Mutational series of a minibinder against protein adenylyltransferase

The target is protein adenylyltransferase.

Target sequence: MKLSDIKTKSIPILKKHGIKKAAIFGSYVRGEETKESDIDLLVEFIDVKNKSLLDLIGLEQELEEFFNKKVDVITYNSIHPLLKDYILGEQEVFYEEEY

Starting binder sequence: SNKPLKLKNVSEADFRELVRLVAKAMGFDPKKYGEIFMKNFPKYSEKQKDRIFNALVRKARKLIELIKKVGGDKELQNIKRGLQRLLKKIEAAN

Computed backbone of the complex, before any changes:
């Protein structure tokens, strides 16, 4: 699975789940991915205050079914502060809804 | 290591603690998201409950690895240790 395919093909699913911003991080951004590598996504929900961990897992599961690969999703507003700088330092934003 | 874990082999208390620690590490309000999670979780089928449970276990493992890489303060180390102990207990029950 190429990085460009992940970016373009995930957008309809991200929109369906009410995502306004998405980035890739981890091995795919670093060019270190293997066929066993997870797809690591960082997202922001449009209506974040009405979202729970179940909404995050639901998004993961639909992406996993679509790509037939493990997907790990983290949110921008829920990153623990001490993890934040590490993840934001390597993110590659590929989707952002401005309205 | 490769076989899916089954929620039926895990106590309700341990499952609640898994949800709480993952939510806390992810920066969700544990009180709010714990209540919302536990209110809505019973509505899922048994198959979907197992999928959600295994997704939580995977996320806990990823959080442990990320915390190891970052290091962090006492709070983050306490979360990591809590997740490690809980996963060992859950895995032993399966």
């Amino acid at each position: 699975m190429k990085l460009s395919d992940i970016k373009t093909k995930s957008i309809p699913i991200l929109k369906k789940h009410g995502i306004k911003k998405a980035a890739i991080f981890g091995s795919y951004v670093r060019g270190e991915e293997t066929k066993e590598s997870d797809i690591d996504l960082l997202v922001e929900f449009i209506d974040v205050k009405n979202k729970s961990l179940l909404d995050l897992i639901g998004l993961e599961q639909e992406l996993e079914e679509f790509f037939n690969k493990k997907v790990d999703v983290i949110t921008y507003n829920s990153i623990h502060p001490l993890l934040k700088d590490y993840i934001l330092g390597e993110q590659e934003v590929f989707y952002e809804e401005e309205y | 290591s490769n076989k899916p874990l089954k929620l039926k082999n895990v106590s309700e208390a341990d499952f609640r603690e898994l949800v709480r620690l993952v939510a806390k590490a992810m920066g969700f309000d544990p009180k709010k998201y714990g209540e919302i999670f536990m209110k809505n979780f019973p509505k899922y089928s048994e198959k979907q409950k197992d999928r959600i449970f295994n997704a939580l276990v995977r996320k806990a493992r990823k959080l442990i690895e990320l915390i190891k890489k970052v290091g962090g303060d006492k709070e983050l180390q306490n979360i990591k240790r809590g997740l490690q102990r809980l996963l060992k207990k859950i895995e032993a029950a399966n």

All structures and effects on binding described here come from computation, and none has been measured.

The first variant makes F28G/L66E in the starting design. Binder Phe28, in a loop, rests against target Ser52, Leu53 and Ser78, while binder Leu66, in helix 3, meets target Leu83, Tyr86 and Ile87. Predicted affinity is about unchanged, and the start remains the running best. Gly28 only grazes target Asn77 and Ser78, as Glu66 does target Leu83. The contacts do not explain why losing so much packing is tolerated.

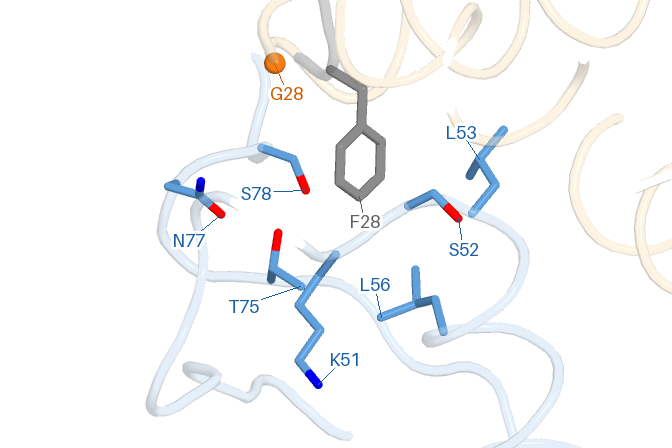
F28G near target Ser52, Leu53 and Ser78, with the old side chain in gray, the new one in orange and target residues in blue. Dashes in these pictures mark polar contacts in a single prediction; the text follows the consensus of the predictions, so the two can differ.

S1Q/Q48E alters the binder's Ser1, which has no lasting contact with the target, and Gln48 in helix 3, which brushes target Gln61. The variant scores level with the running best and is not kept. Neither new residue engages the target, suggesting that both positions are peripheral.

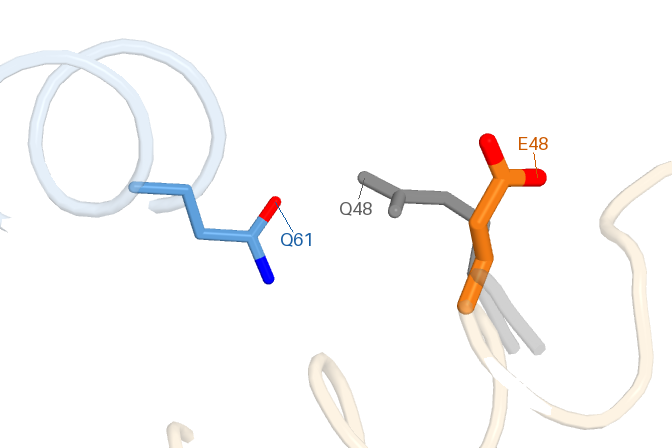
Q48E beside target Gln61.

F28W enlarges the binder loop residue that lies on target Ser52, Leu53 and Ser78. It is predicted to strengthen binding and becomes the running best. Trp28 retains those partners, reaches target Leu56 and Thr75, and hydrogen-bonds to target Ser78. The larger indole ring probably covers this partly nonpolar surface more fully.

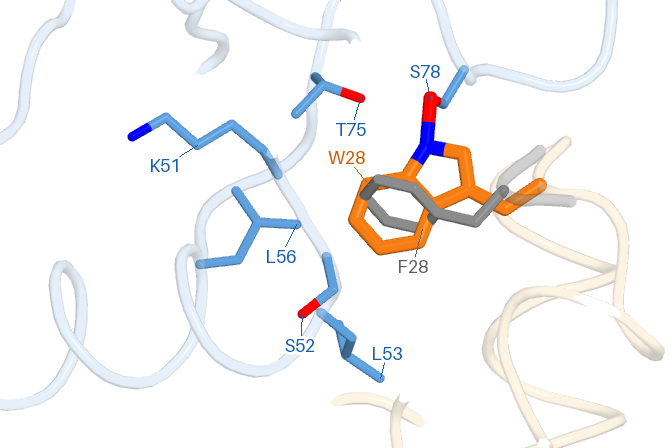
F28W among target Ser52, Leu53, Leu56, Thr75 and Ser78.

W28Q puts a flexible amide in place of the ring spanning target Ser52, Leu53, Leu56, Thr75 and Ser78. Predicted affinity falls, so Trp28 stays. Gln28 touches target Ser78 and hydrogen-bonds to the backbone of target Asn77, which apparently cannot make up for the lost packing against the leucines.

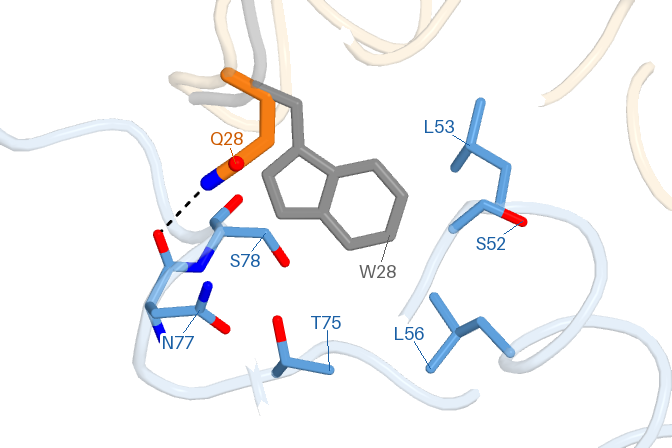
W28Q with target Leu53, Leu56, Asn77 and Ser78.

W28F/L66Y returns the same broadly packed tryptophan to phenylalanine and replaces the binder leucine lying against target Leu83, Tyr86 and Ile87. This variant is expected to be a weaker binder and is set aside. Phe28 contacts only target Leu56 and Ser78. Tyr66 takes different partners, meeting target Phe25 and Ile74 and hydrogen-bonding to target Asp40 and Asp72. Losing the tryptophan could account for the result, so the tyrosine's own effect is unclear.

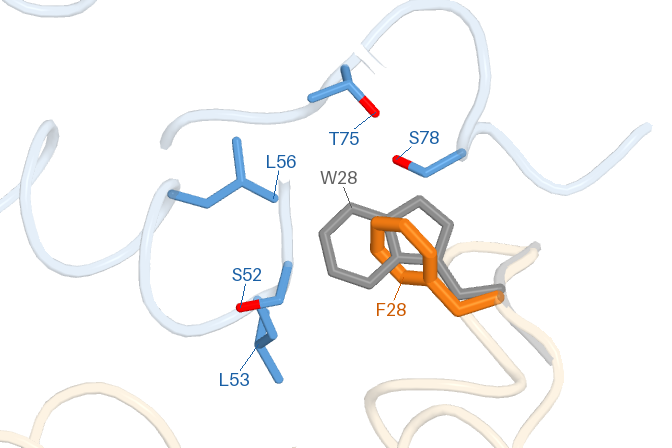
W28F with target Ser52, Leu53, Leu56, Thr75 and Ser78.

W28E places a carboxylate where the binder's indole covers target Leu53, Leu56 and their polar neighbors. The variant scores below the running best and is dropped. Glu28 keeps only the contact with target Ser78. Like glutamine, it seems unable to replace the broad nonpolar face of tryptophan.

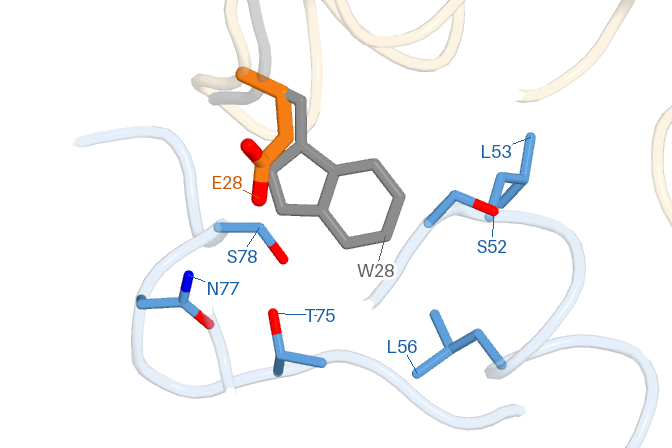
W28E near target Leu53, Leu56, Thr75 and Ser78.

L66I moves the branch point of the helix 3 side chain that touches target Leu83, Tyr86 and Ile87. It is predicted to weaken binding, and Leu66 is retained. Ile66 no longer reaches target Ile87, and binder Val70 parts from target Leu82 and Leu83. Side-chain shape may matter to the local fit, although the neutral F28G/L66E result cautions against treating leucine as essential.

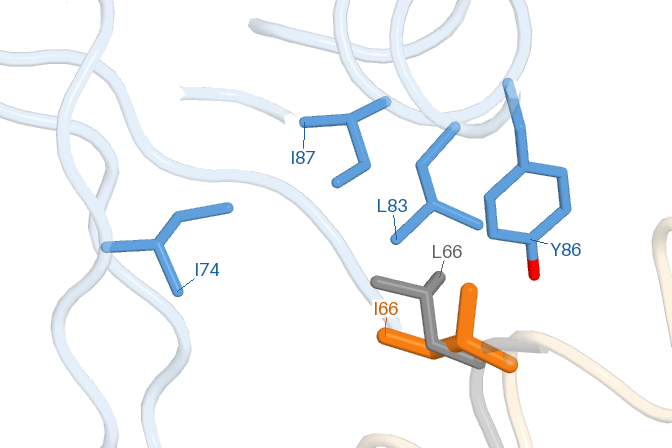
L66I with target Ile74, Leu83, Tyr86 and Ile87.

A25Q lengthens a residue in binder helix 1 that lightly contacts target His80 and Leu83. Predicted affinity hardly moves, and the mutation is left out. Gln25 merely skims target Ser78 and His80. Elsewhere, binder Glu75 and Ile79 gain packing while binder Leu66 and Val70 lose some, and these shifts may cancel.

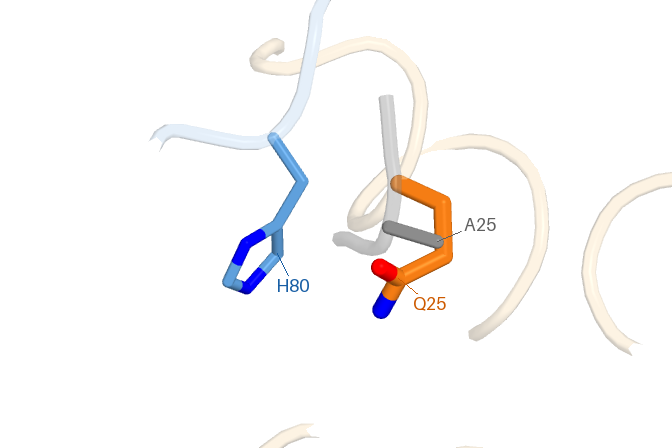
A25Q beside target His80.

R58E reverses a charge in binder helix 3, where Arg58 forms a salt bridge with target Glu64, lies along target Lys70 and hydrogen-bonds to the backbone of target Vals71's strand segment. The variant is predicted to bind worse and is not kept. Glu58 pairs with target Lys70 but sits close to target Asp38. Repulsion in this acidic region, together with the loss of arginine's bonds, probably outweighs the new salt bridge.

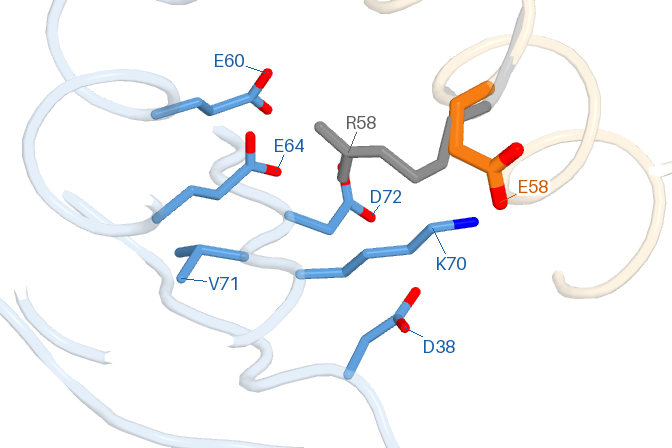
R58E among target Asp38, Glu64, Lys70 and Val71.

G27S/L66M changes binder Gly27, a loop residue whose backbone hydrogen-bonds to that of target Ser78, and binder Leu66, which rests on target Leu83, Tyr86 and Ile87. Predicted affinity falls, and neither mutation is retained. Ser27 bonds to the backbone of target His80 instead, Met66 keeps only target Ile87, and binder Val70 again leaves target Leu82 and Leu83. The resemblance to L66I suggests poorer packing, but either mutation could be responsible.

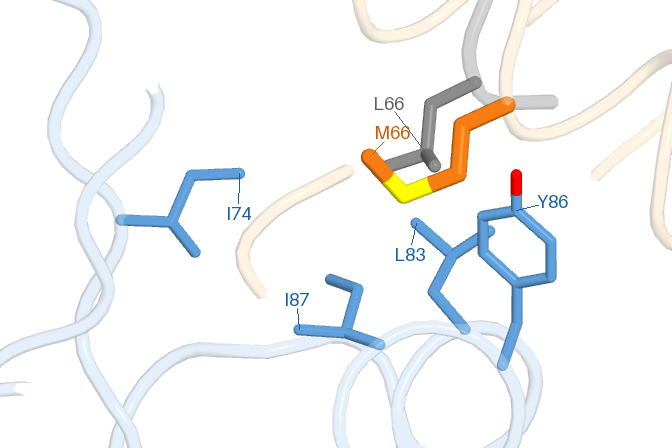
L66M with target Ile74, Leu83, Tyr86 and Ile87.

Y33E substitutes an acid for the tyrosine in binder helix 2 that leans on target Ser52. Predicted affinity rises sharply, and the mutation joins F28W in the running best. Glu33 contacts target Ser52 and Leu53 and hydrogen-bonds to the latter's backbone. A carboxylate is a good acceptor for an exposed backbone NH, which may explain the gain.

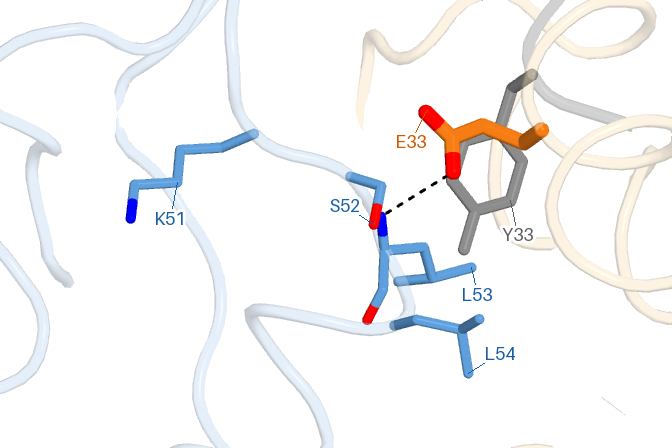
Y33E next to target Lys51, Ser52, Leu53 and Leu54.

F37S removes an aromatic ring from binder helix 2 that sits against target Leu53, Leu54 and Ile57. The variant is expected to be a much weaker binder and is discarded. Ser37 makes no persistent contact, and binder Glu33 loses its hydrogen bond to the target backbone. The phenylalanine likely both buries this hydrophobic patch and helps hold Glu33 in position.

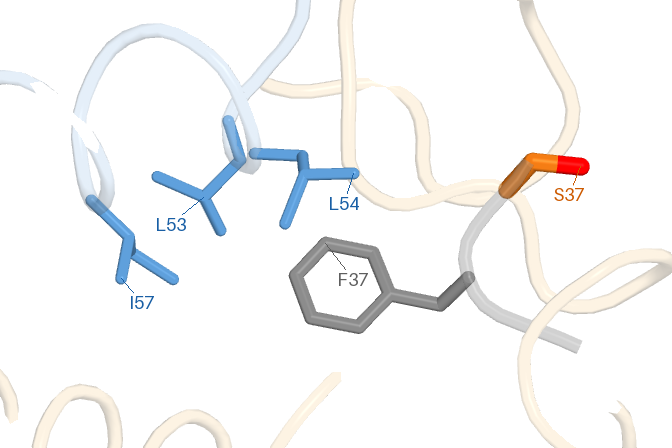
F37S with target Leu53, Leu54 and Ile57.

L56S puts a small polar residue in binder helix 3, where leucine contacts target Ile57. It scores below the running best, so the leucine stays. Ser56 scarcely reaches target Ile57, and the salt bridge between binder Lys62 and target Asp38 disappears. Reduced nonpolar coverage is a plausible cause.

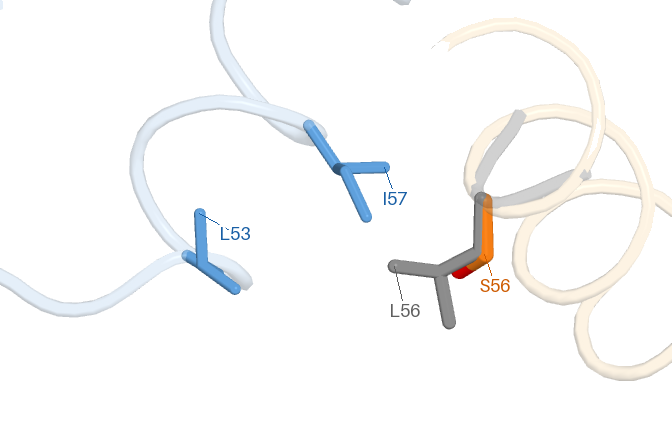
Binder mutation L56S near target Leu53 and Ile57.

L56I swaps the same binder leucine, resting on target Ile57, for its isomer. This variant is predicted to bind about equally well and is not adopted. Ile56 touches both target Leu53 and Ile57. Taken with the serine result, this suggests that hydrophobic bulk matters more here than exact shape.

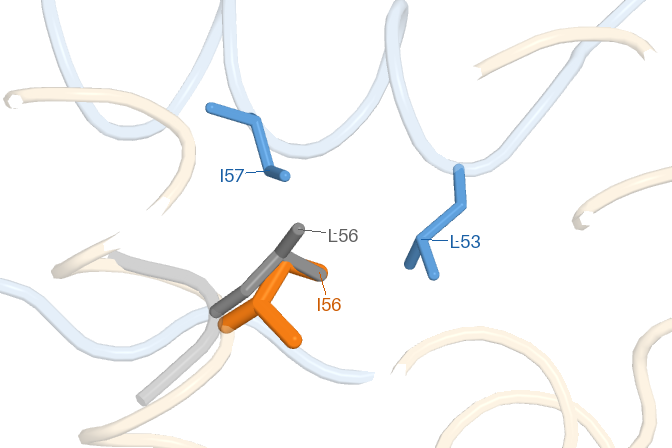
Binder mutation L56I near target Leu53 and Ile57.

M26N/E33V replaces Met26 in binder helix 1, which lies against target Leu53 and Ile74, and binder Glu33, which touches target Ser52 and bonds to the backbone of target Leu53. The pair is predicted to weaken binding greatly and is rejected. Asn26 has a backbone hydrogen bond with target Ser78 but lacks the methionine's packing. Val33 touches target Leu53, yet its side chain cannot hydrogen-bond. Both losses may contribute, and this variant does not separate them.

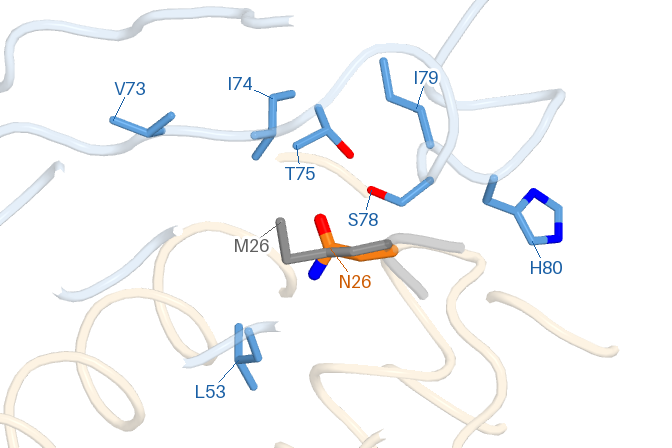
M26N among target Leu53, Ile74 and Ser78.

R58F sets an aromatic ring in place of the binder arginine that pairs with target Glu64 while lying against the similarly charged target Lys70. The variant scores above the running best and replaces it. Phe58 rests on target Asp38, Lys70 and Asp72. A neutral ring can plausibly pack along these side chains without the repulsion that arginine and glutamate each encounter.

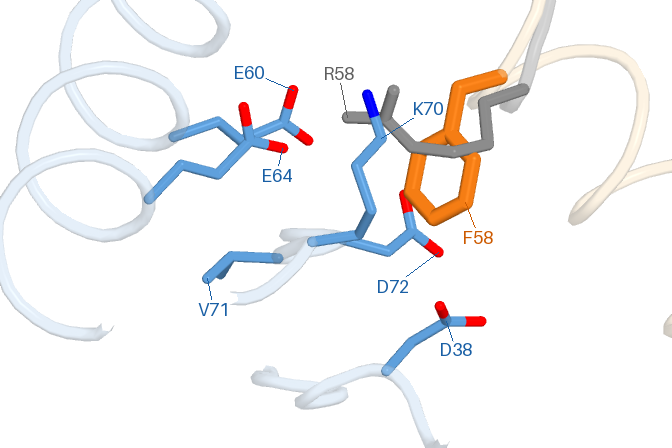
R58F with target Asp38, Glu64, Lys70 and Asp72.

N40E/L63F alters Asn40 in binder helix 2, which touches target Leu54, and Leu63 in binder helix 3, which has no stable partner on the target. The variant is predicted to bind better, and both mutations are carried forward. Glu40 still meets target Leu54, whereas Phe63 newly reaches target Ile74 and Leu83. The added hydrophobic contact is a reasonable explanation, but neither mutation is tested alone.

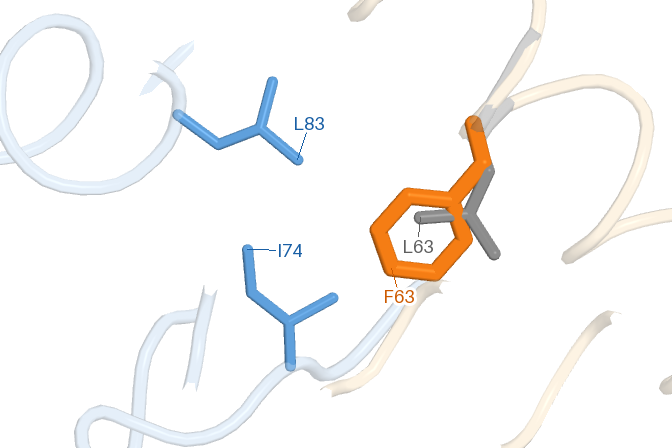
L63F beside target Ile74 and Leu83.

K32E reverses the charge of a residue in binder helix 2 that makes only glancing contact with target Lys49. Predicted affinity stays much the same, and the running best stands. Glu32 does not settle against the target, so it is probably too peripheral to benefit from the opposite charge.

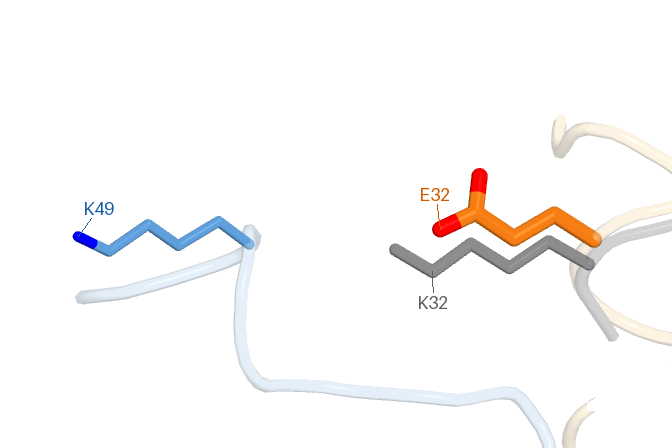
K32E near target Lys49.

E33Y/K69Q restores tyrosine where binder Glu33 touches target Ser52 and bonds to the backbone of target Leu53. It also neutralizes Lys69 in binder helix 3, which lies on target Tyr86 near the positive target Arg30. The variant scores far below the running best and is not kept. Tyr33 touches only target Ser52, Gln69 hydrogen-bonds to target Tyr86, and binder Trp28, Ile36 and Glu40 each lose some packing. Given the large effect of Y33E alone, the reversion is the likely cause, although K69Q may contribute.

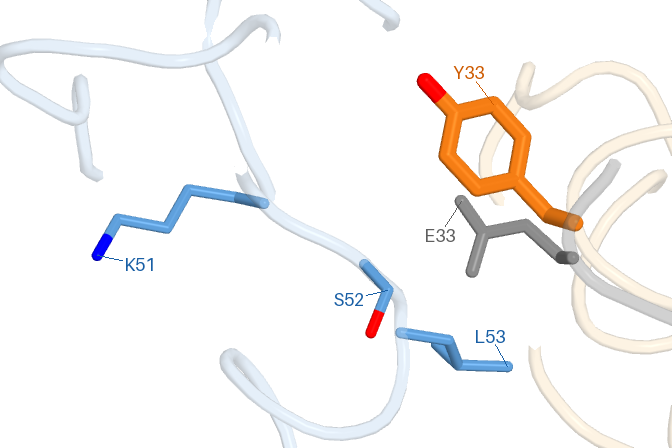
E33Y with target Lys51, Ser52 and Leu53.

The best design overall carries F28W/Y33E/N40E/R58F/L63F. It is expected to be a far stronger binder than the start, and its interface is modelled with confidence.

Final binder sequence: SNKPLKLKNVSEADFRELVRLVAKAMGWDPKKEGEIFMKEFPKYSEKQKDRIFNALVFKARKFIELIKKVGGDKELQNIKRGLQRLLKKIEAAN

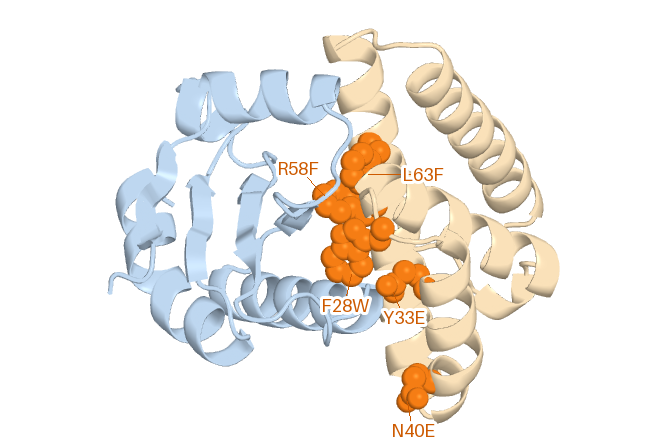
The final complex, with the target in pale blue, the binder in pale orange and side chains that differ from the start as orange spheres.

The predictions favor a binder that covers the target helix bearing Leu53, Leu54, Leu56 and Ile57 with large nonpolar side chains: tryptophan at binder position 28, phenylalanine at 37, and leucine or isoleucine at 56, with Met26 alongside. At the edge of this patch they strongly favor glutamate at binder position 33, which accepts a hydrogen bond from the target backbone. A second hydrophobic surface, formed by target Ile74, Leu82, Leu83 and Tyr86, is covered by binder Phe63, Leu66, Val70 and Leu76, although Phe63 is supported only in combination with Glu40. Against the target's charged region, a neutral aromatic ring is preferred at binder position 58. Binder Arg51, Lys59 and Lys62, which are never varied, supply modelled salt bridges to the target's acidic residues.

The changes to avoid, by the same predictions, are glutamine or glutamate in place of binder Trp28, a small polar residue at 37 or 56, an acid at 58, isoleucine at 66, and loss of the carboxylate at 33.